# Reviewing a minibinder against a DUF971 domain-containing protein

The binder covers a patch of strands and neighbouring loops on a DUF971 domain-containing protein from the Terrabacteria group. The patch mixes exposed hydrophobic side chains with charged and polar groups.

The target sequence is: MSPISEIVNPIGVELDETARVMRIRWDDGHLGEWRWTDLRRACPCALCAGEGNLPGVVTLETYLTPEQTTMERVKWIGRYALAPIWADGHDTGLFTYLRLREICQCAEHLPSTDDA

The starting design, a helical minibinder of 79 residues, is: SKGRMYFLYLLRHNPDFARDMRVFMEEVARDVRGMSEEEMRREFERRFREFFGGGFFEDEDDREFIRAAFDYFLDWLNQ

Predicted starting complex, target first:
């Protein structure tokens, strides 16, 4: 019985400017996908999401500009996380690879579509 | 700097990083017994890059990340 690794690692990332998604190929063979706008709304940094008693400034109802939702590049932090670098200069949100797997929007992970 | 912020965020919010950091620090602590702080810093940073990988960071944020990790290690040793 072979041990099963609990950690999956990215082996490649693509920023698709036409579809406005980030894609990650994981070392278990899965291809993950995330819409840029949804990642910005899910940004975990203290300003966007809030911290302690301080509410965040990004909610489901917050208007986000094109610059706030255009992902220009990513910064890798070892095998643990990446930080998107957004066109508005925002770069303080760190997405762990575990979190990215949890919120993946690929066909395999999406819930039933809009009319389900 | 952003490097220090990234380190503190991972330490607080990524259990895998926190576990790996503890394993790493315990290994380094056994090997640096008797070294000066400067000798410990050089050995810590050399082993940090080997254990966690050079990865995708080649800028001042990377240096600040590792420096923050060493500061955390020193605080941990003094507990």
């Amino acid at each position: 019985m072979s041990p099963i690794s609990e950690i999956v690692n990215p082996i490649g990332v693509e920023l698709d400017e036409t579809a406005r998604v980030m894609r990650i190929r994981w070392d278990d063979g899965h291809l993950g996908e995330w819409r840029w706008t949804d990642l910005r709304r899910a940004c975990p940094c203290a300003l966007c999401a809030g911290e302690g008693n301080l509410p965040g400034v990004v909610t489901l109802e917050t208007y986000l500009t094109p610059e706030q939702t255009t992902m220009e590049r990513v910064k890798w932090i070892g095998r643990y996380a990446l930080a998107p670098i957004w066109a508005d200069g925002h770069d303080t949100g760190l997405f762990t690879y575990l979190r990215l797997r949890e919120i993946c929007q690929c066909a395999e992970h999406l819930p039933s579509t809009d009319d389900a | 700097s952003k490097g220090r912020m990234y380190f503190l965020y991972l330490l607080r919010h990524n259990p895998d990083f926190a576990r790996d950091m503890r394993v790493f620090m315990e290994e380094v602590a056994r090997d640096v017994r008797g070294m000066s702080e400067e000798e410990m810093r050089r050995e810590f940073e050399r082993r940090f890059r080997e254990f966690f990988g050079g990865g995708f960071f080649e800028d001042e944020d990377d240096r600040e990340f590792i420096r923050a990790a060493f500061d955390y290690f020193l605080d941990w040793l003094n507990q």

At the start, the binder's first helix lies across target Ile77, Ala83, Asp91, Thr92 and Leu94. Its second and third helices meet target Tyr80, and its fourth reaches Lys75 and Ile77. All structures and outcomes here are computed predictions, and none has been confirmed by experiment. Each step is made on the best design so far and compared with it.

## The surroundings of target Tyr80

Step 1 changes binder asparagine 14 to histidine, in the loop after the first helix. Asn14 only grazes target Tyr80 and Thr96. The prediction flags a possible affinity gain, and the edit is carried forward. His14 rests against both target residues, probably because its ring offers a broader surface than the small amide.

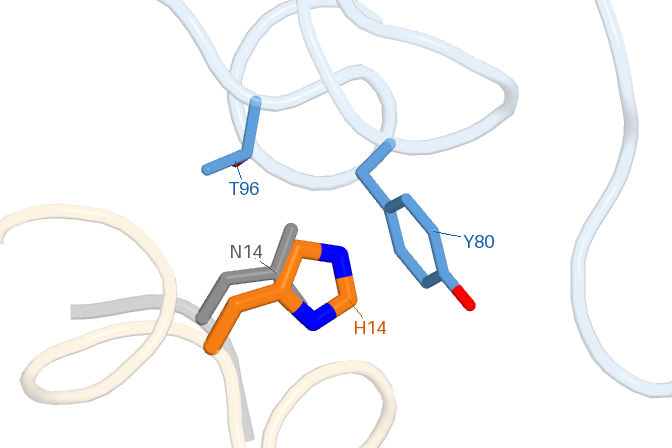
Asparagine 14 to histidine beside target Tyr80 and Thr96, with the old side chain in gray, the new one in orange and the target's residues in blue. Here and below, any dashes link polar atoms that lie close in one sampled model; a bond that most other predictions lack is treated as absent in the text.

Step 2 changes methionine 5 to histidine and aspartate 16 to valine. Binder Met5, in the first helix, leans on target Thr92, while Asp16 in the loop brushes target Tyr80. The pair is predicted to leave the complex about as stable as before and is not kept. His5 holds the contact and adds a hydrogen bond to the Thr92 backbone, Val16 meets target Glu6, and binder Leu10 picks up target Ile77. The added contacts bring no evident benefit.

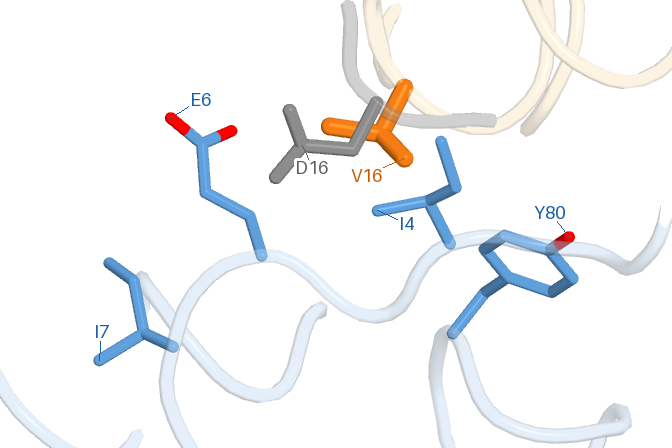
Aspartate 16 to valine, with target Ile4, Glu6, Ile7 and Tyr80.

Step 3 changes aspartate 20 to tryptophan in the second helix. Asp20 forms a salt bridge with target Arg79 and a hydrogen bond with Tyr80. With this edit applied, predicted binding is greatly reduced, so Asp20 stays. The tryptophan cannot be placed with confidence, leaving no new contacts to interpret. A bulky ring plausibly makes a poor substitute for a small carboxylate with polar partners.

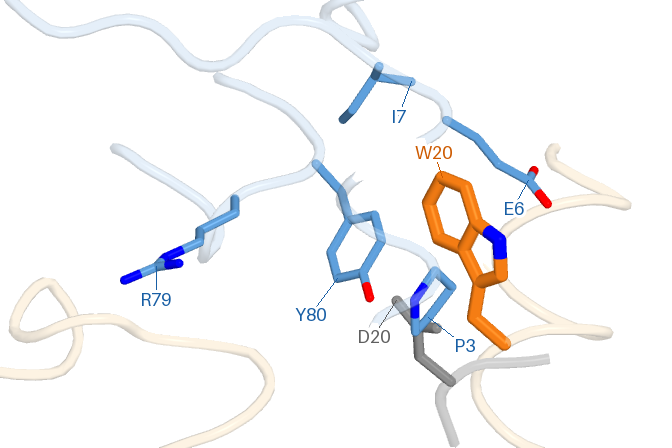
Aspartate 20 to tryptophan, with target Pro3, Glu6, Ile7, Arg79 and Tyr80.

Step 4 changes tyrosine 9 to glutamine and phenylalanine 52 to methionine. Tyr9, in the first helix, lies on target Leu94, and Phe52, in the third, lies on target Tyr80. The pair is flagged for a possible gain in computed affinity, and both edits join the best design so far. Gln9 keeps the Leu94 contact and hydrogen-bonds to the backbone of target Thr92. Met52 spreads over target Ile77, Gly78 and Tyr80, and its backbone bonds to that of Arg79. The flexible methionine may follow this surface better than a rigid ring, although either edit could supply the gain.

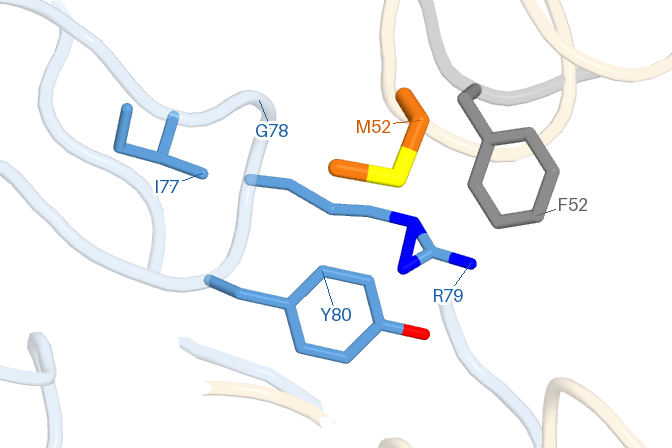
Phenylalanine 52 to methionine, with target Ile77, Gly78, Arg79 and Tyr80.

## The Asp91 and Thr92 edge and the binder's body

Step 5 changes methionine 5 to glycine, removing the side chain that touches target Thr92. The modelled complex is essentially unchanged in stability, and Met5 is retained. Gly5 makes no lasting contact with the target, which suggests that this side chain contributes little and agrees with the tolerance of histidine in step 2.

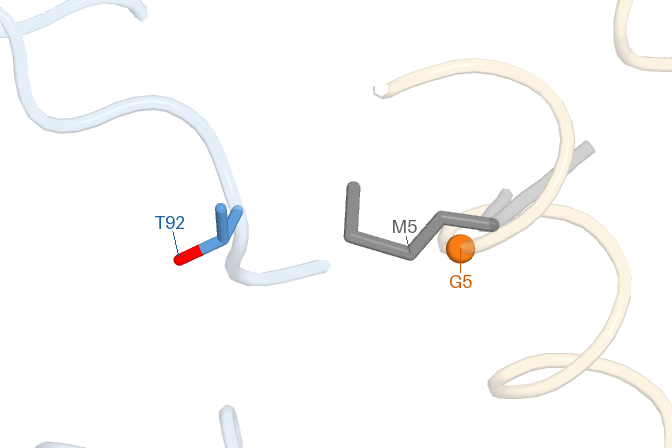
Methionine 5 to glycine, with target Thr92.

Step 6 changes valine 32 to threonine, at a second-helix position with no persistent target contact. With the edit in place, binding is expected to be maintained, and the best design so far stands. Thr32 also stays clear of the target, so a swap between similarly shaped side chains probably goes unnoticed at the interface.

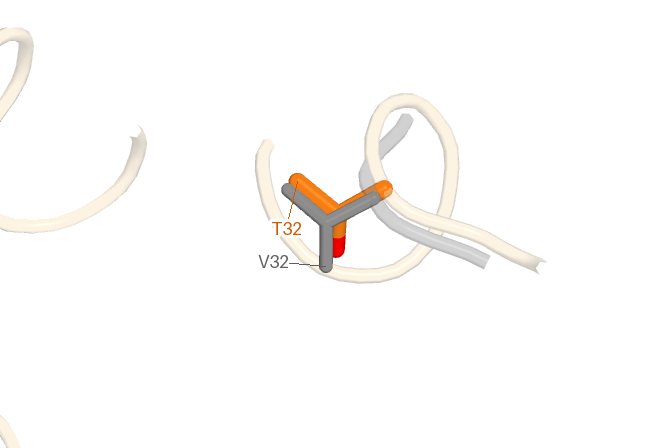
Valine 32 to threonine, with no target residue near enough to be drawn.

Step 7 changes aspartate 61 to arginine and phenylalanine 65 to tyrosine, both in the fourth helix. Asp61 lightly touches target Lys75, and Phe65 sits against target Ile77. The prediction flags a possible affinity loss, and neither edit is kept. Arg61 forms a salt bridge with target Asp91 but also approaches the positive Arg73, while Tyr65 remains on Ile77. Charge repulsion or a hydroxyl in a hydrophobic contact could be responsible.

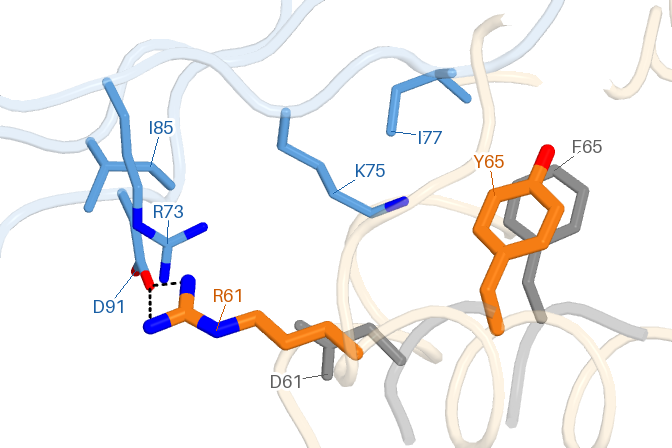
Aspartate 61 to arginine and phenylalanine 65 to tyrosine, with target Arg73, Lys75, Ile77, Ile85 and Asp91.

## Target Tyr80 and the turn before it

Step 8 changes phenylalanine 17 to glutamate and aspartate 20 to asparagine in the second helix. Phe17 presses on target Tyr80, while Asp20 hydrogen-bonds to that tyrosine and touches target Ile4. The predicted outcome is a strongly destabilized complex, and the pair is dropped. Glu17 lies against target Thr96 and Leu98, and Asn20 keeps only Ile4. Binder Leu10 and His14 also lose Tyr80, and Met52 loses Gly78, although Gln9 gains target Pro44 and Cys45. The likely cause is disruption of the group around Tyr80, with each edit's share unknown.

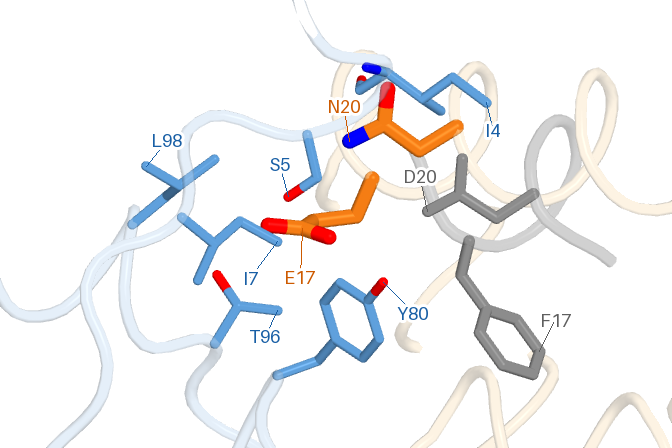
Phenylalanine 17 to glutamate and aspartate 20 to asparagine, with target Ile4, Tyr80, Thr96 and Leu98 among the residues drawn.

Step 9 changes histidine 14 to leucine. In the best design so far, His14 contacts target Tyr80, Thr96 and Leu98. With leucine there, predicted binding holds about level, and His14 stays. Leu14 still covers Tyr80 and Thr96, so the position seems to need packing surface more than histidine's particular chemistry.

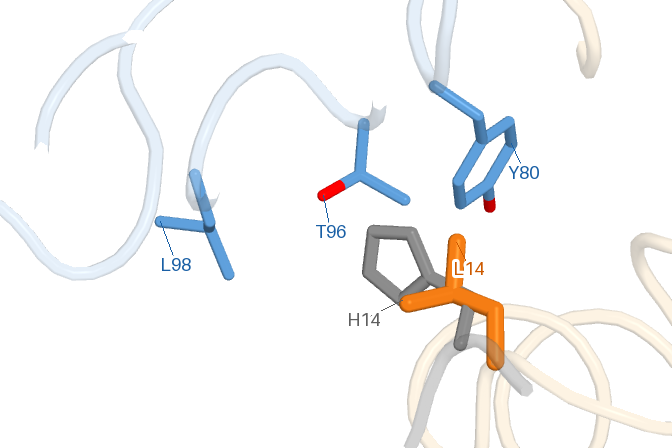
Histidine 14 to leucine, with target Tyr80, Thr96 and Leu98.

Step 10 changes phenylalanine 51 to aspartate in the third helix, where the backbone of Phe51 hydrogen-bonds to target Arg79. This edit is flagged for a possible loss of modelled affinity and is set aside. The backbone bond survives, but binder Met52 loses target Ile77 and Gly78, while binder Phe56 and Phe57 pick up Trp76 and Gly78, respectively. The phenyl ring may help to position its neighbours in a way a small charged group cannot.

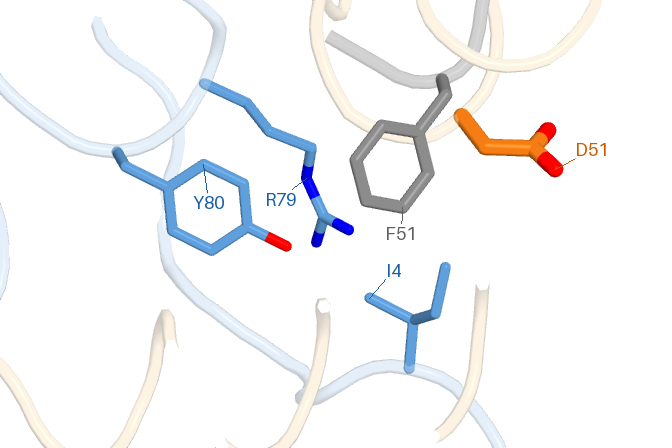
Phenylalanine 51 to aspartate, with target Ile4, Arg79 and Tyr80.

Step 11 changes methionine 52 to tyrosine. Met52 covers target Ile77, Gly78 and Tyr80 and shares a backbone hydrogen bond with Arg79. The edit is computed to destabilize the complex, so Met52 remains. Tyr52 keeps most of these contacts and adds a hydrogen bond to the Gly78 backbone, but no longer touches Tyr80. Together with step 4, this suggests that a flexible chain spans the turn better than an aromatic ring.

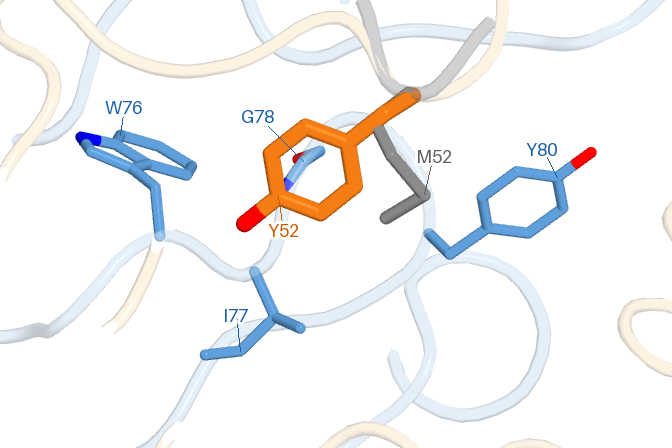
Methionine 52 to tyrosine, with target Trp76, Ile77, Gly78 and Tyr80.

## The strand face and target Leu94

Step 12 changes glutamine 9 to tyrosine and phenylalanine 17 to methionine. Gln9 touches target Leu94 and bonds to the Thr92 backbone, and Phe17 rests on target Tyr80. With both applied, binding is predicted to be maintained, and neither is adopted. Tyr9 keeps Leu94 without the hydrogen bond, Met17 keeps Tyr80, and binder Leu10 gains target Ile77. Unless the edits offset each other, that bond is dispensable and methionine can stand in for the ring at position 17.

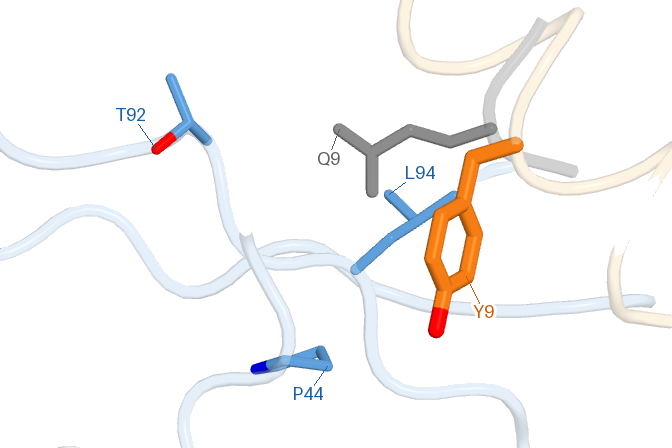
Glutamine 9 to tyrosine, with target Pro44, Thr92 and Leu94.

Step 13 changes tyrosine 6 to arginine and histidine 14 to aspartate. Tyr6, in the first helix, lies among target Lys75, Ile77, Ala83 and Leu94 and bonds to the Asp91 backbone. His14 contacts target Tyr80, Thr96 and Leu98. The prediction flags a possible affinity loss, and the pair is discarded. Arg6 adds a salt bridge with Asp91, but gives up Ile77 and Ala83 and puts positive charge near Lys75. Asp14 keeps only Thr96, and binder Met5 leaves target Thr92. Lost packing at either edited site could outweigh the new bridge.

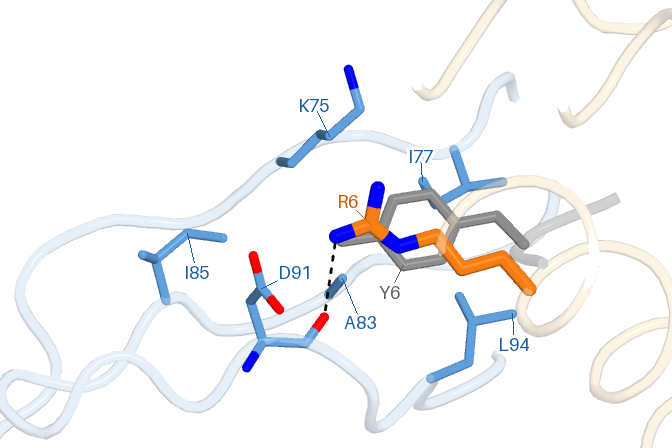
Tyrosine 6 to arginine, with target Lys75, Ile77, Ala83, Ile85, Asp91 and Leu94.

Step 14 changes phenylalanine 17 to isoleucine and aspartate 59 to tyrosine. Phe17 sits on target Tyr80, and Asp59, in the loop before the fourth helix, forms a salt bridge with target Lys75. The modelled complex is greatly destabilized, and both edits are dropped. Tyr59 finds no stable partner, though binder Asp61 takes up a bridge with Lys75. Ile17 still touches Tyr80, but binder Leu10, His14 and Asp20 lose their packing or hydrogen bond to it. The branched isoleucine may unsettle that group, or the loss of Asp59 may matter more.

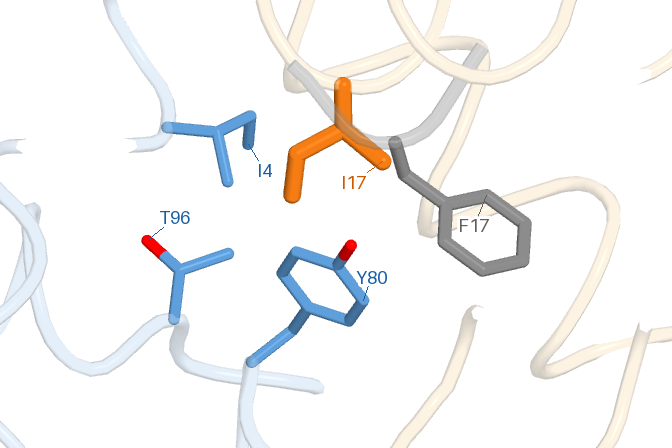
Phenylalanine 17 to isoleucine, with target Ile4, Tyr80 and Thr96.

## The rim at target Thr96 and Leu98

Step 15 changes aspartate 16 to tyrosine and arginine 19 to leucine. Asp16 skims target Leu98, and Arg19, in the second helix, just reaches target Ser2. With these edits applied, predicted binding is enhanced, and both are carried forward. Tyr16 settles against Leu98, while Leu19 has no regular target contact. An aromatic ring on a hydrophobic side chain is the visible explanation, but an indirect contribution from Leu19 cannot be excluded.

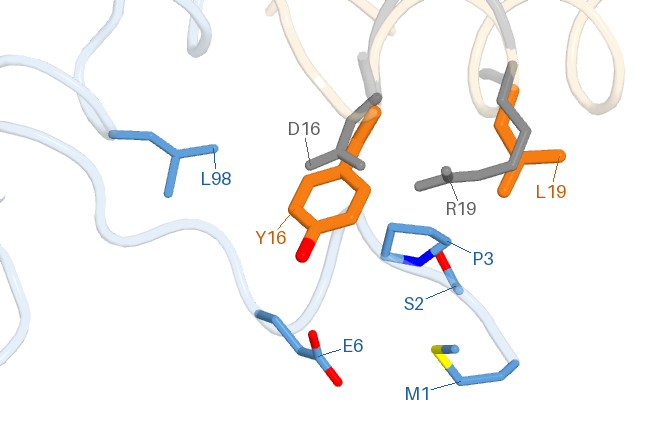
Aspartate 16 to tyrosine and arginine 19 to leucine, with target Met1, Ser2, Pro3, Glu6 and Leu98.

Step 16 changes histidine 14 to aspartate and leucine 19 to arginine. His14 lies on target Tyr80 and Thr96, and Leu19 has no settled partner on the target. The pair is flagged for a possible loss of predicted affinity and is not kept. Asp14 again holds only Thr96, Arg19 grazes target Ser5, and binder Asp20 gains a hydrogen bond to the Ser5 backbone. Losing Tyr80 at position 14 is a plausible cause, as in step 13, but aspartate is never tested there alone.

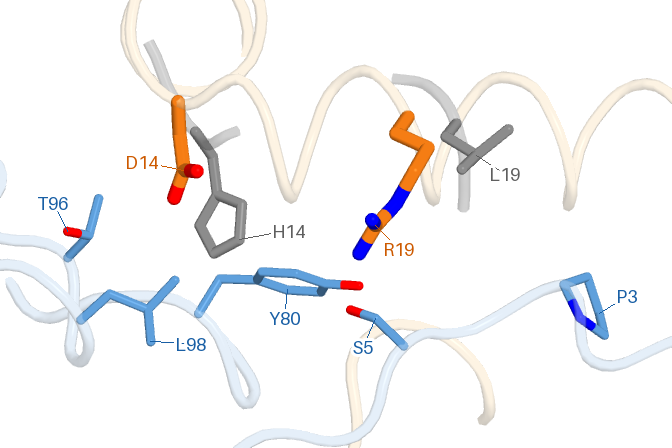
Histidine 14 to aspartate and leucine 19 to arginine, with target Pro3, Ser5, Tyr80, Thr96 and Leu98.

## The interface as a whole

The overall best design comes from step 15 and differs from the start by Gln9, His14, Tyr16, Leu19 and Met52. It is predicted to bind far better than the starting design, with moderate confidence in the modelled interface.

Its sequence is: SKGRMYFLQLLRHHPYFALDMRVFMEEVARDVRGMSEEEMRREFERRFREFMGGGFFEDEDDREFIRAAFDYFLDWLNQ

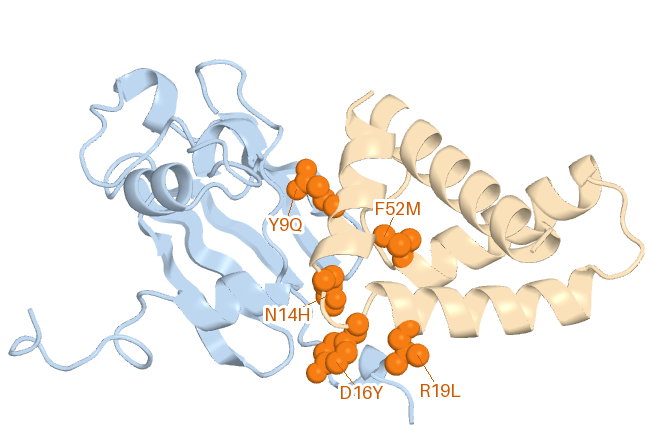
The whole final complex, with the target in pale blue, the binder in pale orange and the side chains that differ from the start as orange spheres.

The predictions chiefly favor a binder that surrounds target Tyr80. Alongside binder Leu10, that means histidine or leucine at 14, phenylalanine or perhaps methionine at 17, and a hydrogen-bonding aspartate at 20. They favor a flexible methionine at 52 across target Ile77, Gly78 and Tyr80, with phenylalanine beside it at 51. On evidence from paired edits, they also favor binder Tyr6 on the hydrophobic strand face, Tyr16 against target Leu98, and Asp59 facing target Lys75. Binder positions 5 and 32, and probably 9, tolerate the alternatives tried.

The predictions argue against tryptophan at 20, aspartate at 51 and tyrosine at 52. Less directly, they disfavor charged replacements for the packing residues at 6, 14 and 17, as well as Ile17 combined with Tyr59 and Arg61 combined with Tyr65. In these models, an extra hydrogen bond or salt bridge does not make up for lost packing around target Tyr80.